# Designing a minibinder for an acyl-CoA thioesterase

The target is an acyl-CoA thioesterase from a Myxococcales bacterium.

Target sequence: MSRDEVAPLVLPIVETIPQVRFSDTDMMGHISSMSYATWAEVGRADFFGEVREENIPWFVLVRLELDFHREGRFGDPFRMLTRCAAIGEKSMTLEQRILVNDQRVCTIKVVMAGFDMKTRKAIPVPSHWRPSPEIVD

Starting binder: SEEERQLREQLARHVLAEVLKVPGTPVGDPVIRPDPNGDPNVLVAVQEYEADGEIRELTVVVRIIVDDGGHIRLIARVYFDGDDDEFYN

The predicted pose of the binder on its target:
């Protein structure tokens, strides 16, 4: 199917409300850094679950960057936003923000490459995909 | 401190478990080793896997950076055996 025959698909901004568990916290009620990393994986899964495309190519993670800005606590109103920030020829960059009261607790940048399991090579991101809108802070 | 170093190592190992997802069937356990250049903030993990009747390797390099304010940044790069170099821009 050629690019000219398919309408553009603007990728979503997806909100994930993490399920905070007692095991995510220390005795003082602070969330561990490892929990933020786990929540980020859930956010990426939620993101792809909201892509309204019949045939989504296989994507492999090739780069992950985590920045920890502030401590969070049990009971804080956590929310995470995941979006596609950029699209290259064979890769896409996802941006994720874990927020408490609109303050960034952890930010994540992920580079994902389209992947063909048989040839084992990078393949193009669907040409009609467009990055998500910017998030207005 | 030694406690802070141990927590950073725990985070790095946790992230390794998340990114060591081979496109095939894992063969054995991953081998985790210190940086060959001696950087204590770098871990290298190698996971063998089977795909299309061949044994292949996935390599992950995890680097932890602590800035002047004590903020932690973790960077993981994943290298697939036989990959197109275009992955890694």

All structures and outcomes here are computed predictions, not laboratory measurements.

## Round 1

Would E3Y with L11V change how the binder holds the target? Yes, it is predicted to bind more strongly, and becomes the running best. In the binder's first helix, Tyr3 hydrogen-bonds to target Ser33, where glutamate had no lasting contact. The smaller Val11 trades target Ser33, Met34 and Phe68 for Leu66, while binder Leu7 settles against Ser33 and Met34. Either substitution could be responsible.

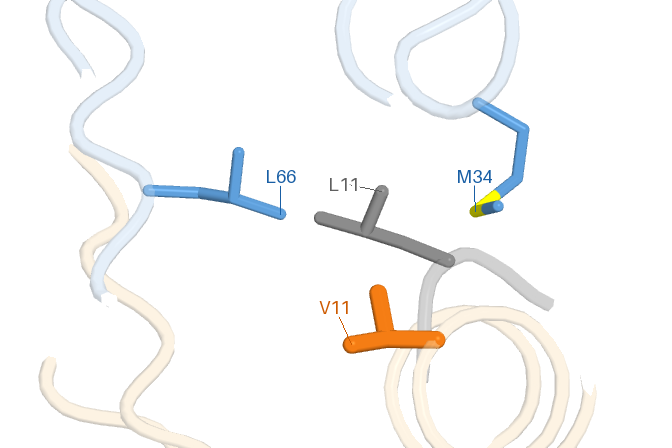
L11V near target Met34 and Leu66, with the old binder overlaid on the new pose: old side chain gray, new one orange, target residues blue. These views use one predicted model apiece and draw its polar contacts as dashes; the text goes by what most predictions agree on, which may be fewer bonds.

## Round 2

Is the A51D and F87K variant a stronger binder than the running best? No, it is predicted to be equivalent, and is set aside. Binder Asp51, in the second strand, adds a salt bridge to target Arg120. Loop residue Lys87 loses phenylalanine's contacts with target Val62, Ala113, Phe115, Lys121 and Ala122. Gain and loss may cancel, or both may matter little.

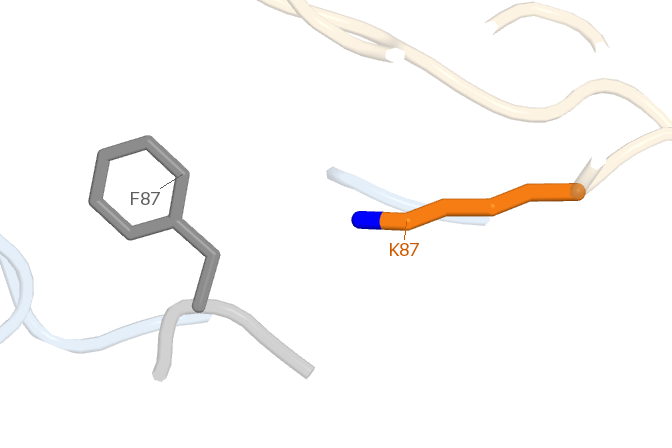
F87K, old binder overlaid on the new pose, with no target residue near enough to draw.

## Round 3

Do L7H and Q10F strengthen or weaken the complex? They weaken it greatly in the prediction. Binder Leu7 rested against target Ser33 and Met34, and binder Gln10 against Met34. Neither replacement keeps a stable contact, suggesting that this end of the helix loses its seat.

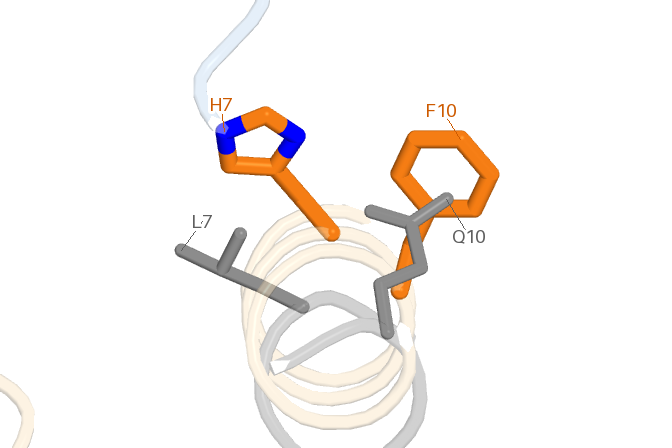
L7H and Q10F, old binder overlaid on the new pose, with no target residue in range.

## Round 4

What's the binding outcome of E18R with F80L? A predicted reduction. On the binder's helix, Arg18 turns a like-charge encounter with target Glu41 into a salt bridge, but gives up the bridge to target Arg44. In its fourth strand, residue 80 shifts from target Val60 to Phe115. Either loss may outweigh the new pairing.

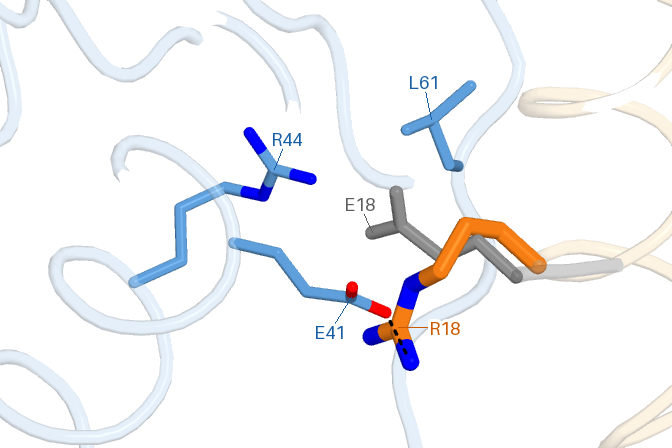
E18R with target Glu41, Arg44 and Leu61.

## Round 5

Would P23A with R56H make any difference to binding? Yes, the modelled binding is stronger, and this becomes the running best. Binder Pro23, in the helix, made a backbone hydrogen bond to target Arg120, while binder Arg56, in the third strand, held a positive charge beside it. Both replacements only graze Arg120. Relief of repulsion may help, as may new contacts from binder Val15 to target Leu64 and binder Glu86 to target Lys121 and Ala122.

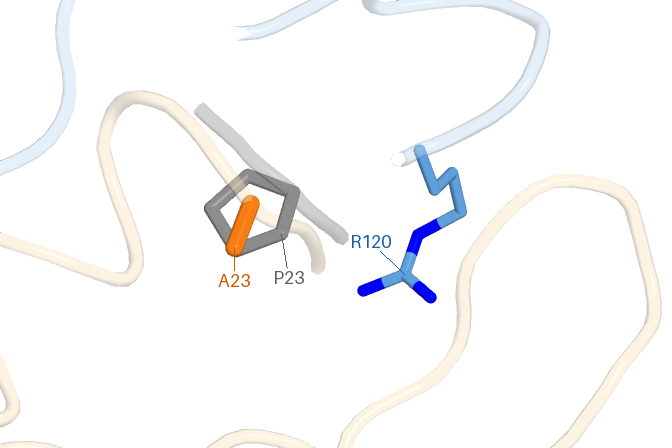
P23A beside target Arg120.

## Round 6

Is the V19I and Y49E variant a stronger binder? No, it is predicted to be far weaker. Binder Val19 nestled against target Val60 and Leu61, whereas isoleucine just brushes Leu61. Binder residue 49 loses its faint touch on target Arg120. Helix contacts with target Ala37, Leu64 and Leu66 also vanish, so the extra bulk may displace the helix.

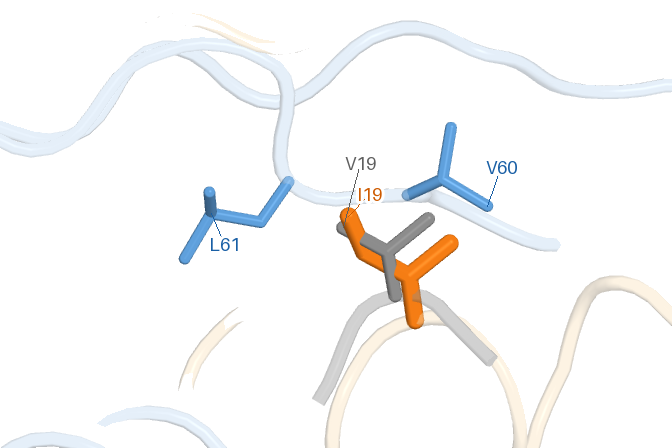
V19I with target Val60 and Leu61.

## Round 7

Do I72V and A76D strengthen or weaken the complex? They weaken the modelled complex severely. Both positions, in the binder's fourth strand, keep their backbone bonds to target Phe68 and Leu64 respectively. However, Asp76 presses a charge against hydrophobic Leu64, probably at a cost in lost water, and the binder's helix loses contact with target Val60, Leu64 and Leu66.

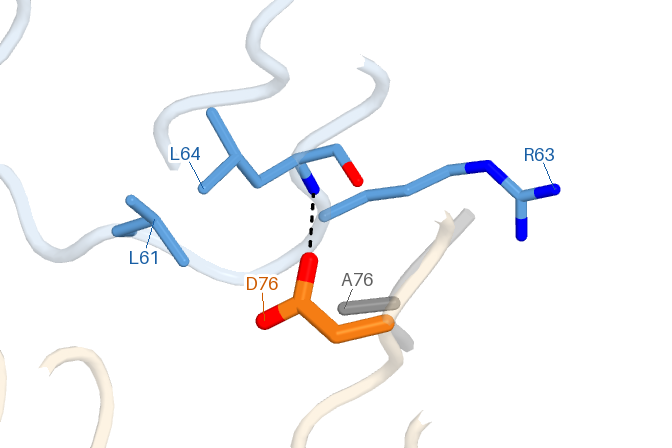
A76D with target Leu61, Arg63 and Leu64.

## Round 8

What comes of H56Y with Y88H? No meaningful shift in predicted binding, so the running best stays. Binder Tyr56 lies more fully against target Arg120 than histidine did. In the binder's tail, His88 still touches target Val62 but lacks tyrosine's hydrogen bond to its backbone.

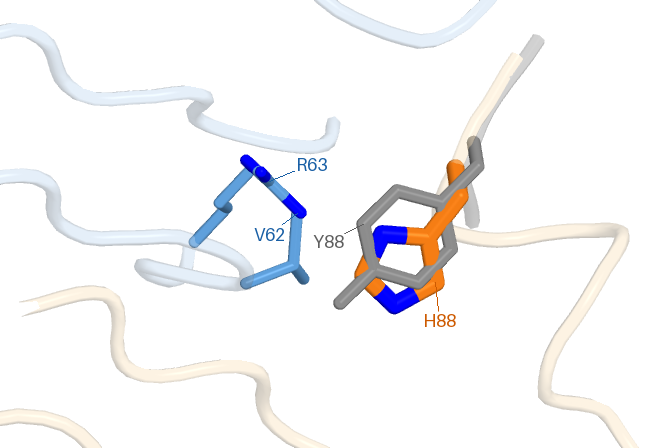
Y88H with target Val62 and Arg63.

## Round 9

Would D52N with F80I alter binding? No, the prediction is essentially unchanged, and neither is kept. Binder loop residue Asn52 hydrogen-bonds to the backbone of target Met117 and Lys118, which aspartate only skimmed. Binder Ile80 preserves the hydrophobic contact with target Val60. The new bonds may merely replace bonds to water.

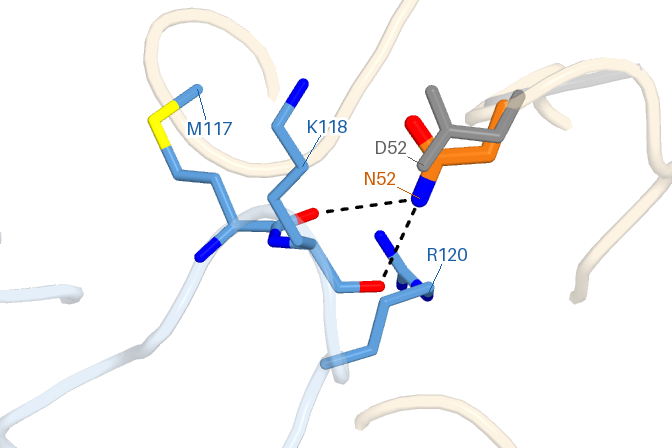
D52N with target Met117, Lys118 and Arg120.

## Round 10

Is the I72Y and A76W variant stronger than the running best? No, its computed binding is much weaker. Binder Tyr72 still meets target Phe68, and binder Trp76 meets target Leu61 and Leu64, but both positions lose their backbone hydrogen bonds. The large rings probably pry the paired strands apart.

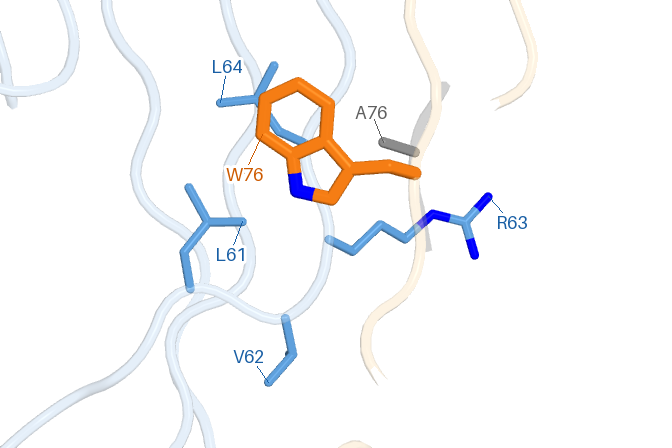
A76W with target Leu61, Val62, Arg63 and Leu64.

## Round 11

Do L74F and A76K strengthen or weaken the complex? They are predicted to weaken it sharply. Binder Phe74 and Lys76 touch target Leu66 and Leu64 respectively, but the backbone bonds to those residues disappear. Again, contact from larger side chains seems a poor exchange for strand pairing.

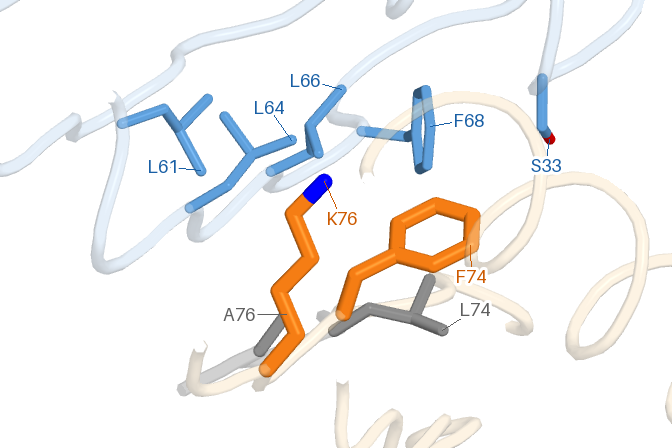
L74F and A76K with target Ser33, Leu61, Leu64, Leu66 and Phe68.

## Round 12

What's the binding outcome of A76D with Y88Q? A reduction, as modelled. Binder Asp76 again keeps its backbone pairing while crowding target Leu64, and binder Gln88 loses tyrosine's hold on target Val62. Aspartate is the suspect shared with round 7, though the contacts don't explain why this drop is smaller.

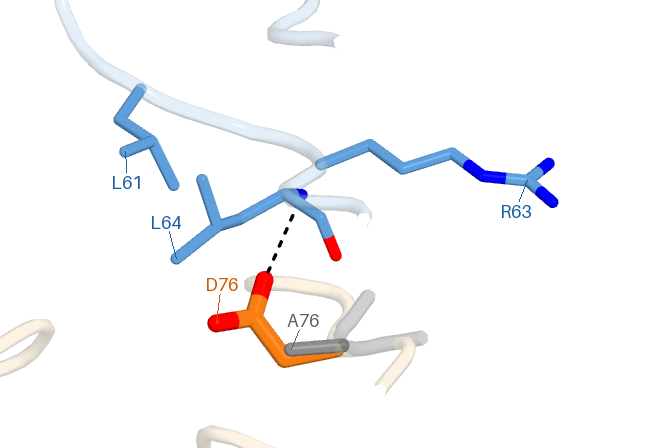
A76D beside target Leu61, Arg63 and Leu64.

## Round 13

Would V11L with N89Q leave binding any different? No, predicted binding is about the same, and the running best stands. Binder Leu11 touches target Met34 and Leu66 as valine did, suggesting that either fits. At the binder's last position, glutamine loses backbone bonds to target Glu89 and Lys90 without evident cost.

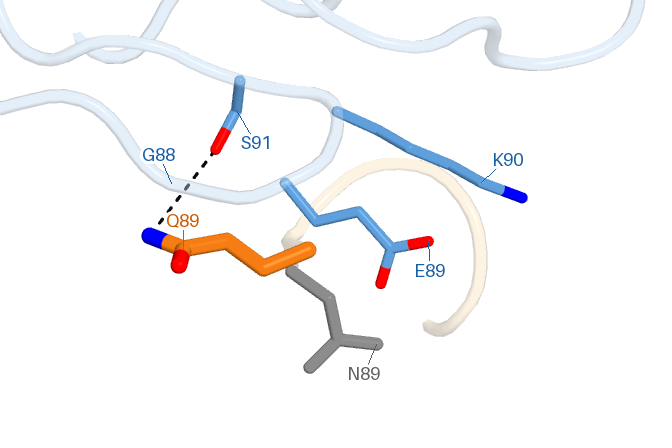
N89Q with target Gly88, Glu89, Lys90 and Ser91.

## Round 14

Do E18L and V78Y strengthen or weaken the complex? They weaken it in the model. Binder Leu18 cannot keep the salt bridge to target Arg44. Binder Tyr78 gains a hydrogen bond to target Leu61's backbone but loses strand pairing with Val62, and binder Val19 parts from target Val60 and Leu61. Both substitutions are plausible causes.

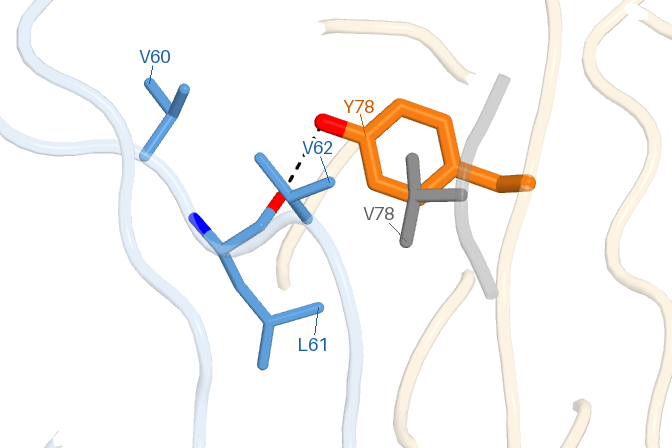
V78Y with target Val60, Leu61 and Val62.

## Round 15

Is the A23I and D81S variant a stronger binder? No, it is computed to be equivalent, and is not kept. Binder Ile23 reaches target Phe115 and regains the backbone bond to Arg120, while binder position 81 stays out of contact. Binder Glu86 releases target Lys121 and Ala122, perhaps offsetting the gains.

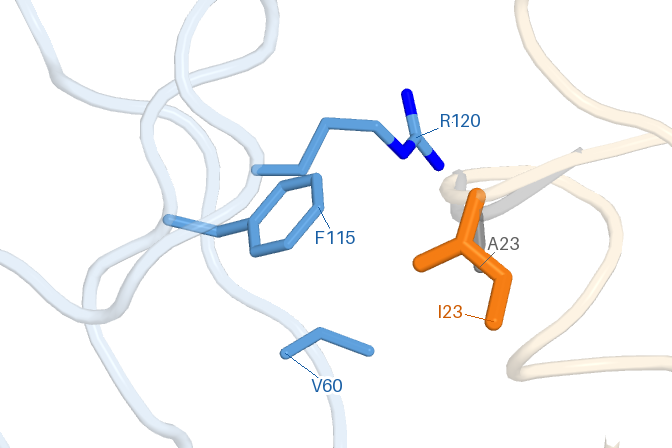
A23I with target Val60, Phe115 and Arg120.

## Round 16

What do D52S and F87V do to binding? They bring no meaningful predicted shift. Binder Ser52 loses a glancing touch on target Met117 and Lys118, and binder Val87 loses the ring's contacts with target Ala113, Phe115, Lys121 and Ala122. Together with round 2, this suggests that binder Phe87 contributes less than its contacts imply.

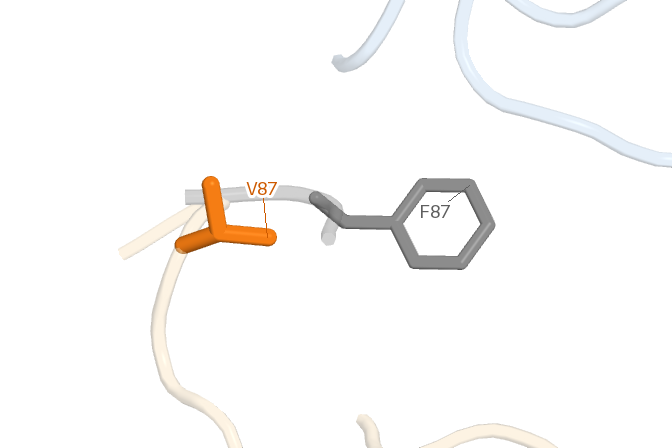
F87V, old binder overlaid on the new pose, with no target residue close enough to show.

## Which design comes out ahead?

The overall best comes from round 5 and carries E3Y, L11V, P23A and R56H. It is predicted to bind better than the start, with a confidently modelled interface.

Final binder: SEYERQLREQVARHVLAEVLKVAGTPVGDPVIRPDPNGDPNVLVAVQEYEADGEIHELTVVVRIIVDDGGHIRLIARVYFDGDDDEFYN

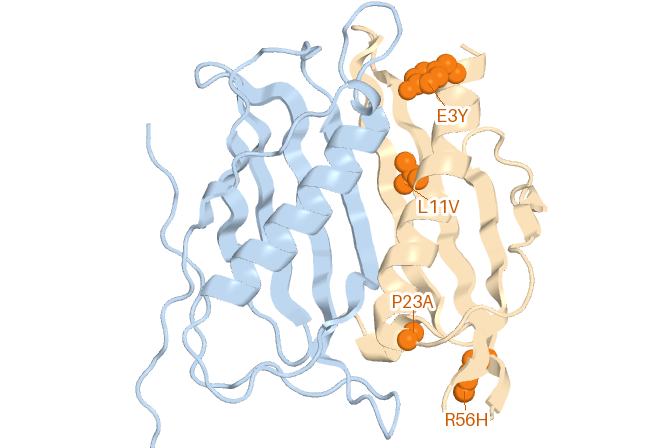
The final complex, target pale blue and binder pale orange, with side chains that differ from the start as orange spheres.

## What does this target want from a binder?

The predictions favor an intact strand pairing: binder Ile72, Leu74, Ala76 and Val78 against target Phe68, Leu66, Leu64 and Val62. Substitutions came in pairs, so individual preferences are inferred, but aliphatic side chains suit this strand, with a very small one at 76. Every variant with an aromatic ring at these positions, or a charge at 76, fares worse.

On the binder's helix, the predictions favor Leu7 by target Met34, valine or leucine at 11, compact Val19 by target Val60 and Leu61, and Glu18 paired with target Arg44. An uncharged residue at binder position 56 appears to suit target Arg120. Binder loop positions 52, 87 and 89 seem tolerant. Above all, the predictions argue against crowding the hydrophobic seam where the binder's helix and strand meet the target.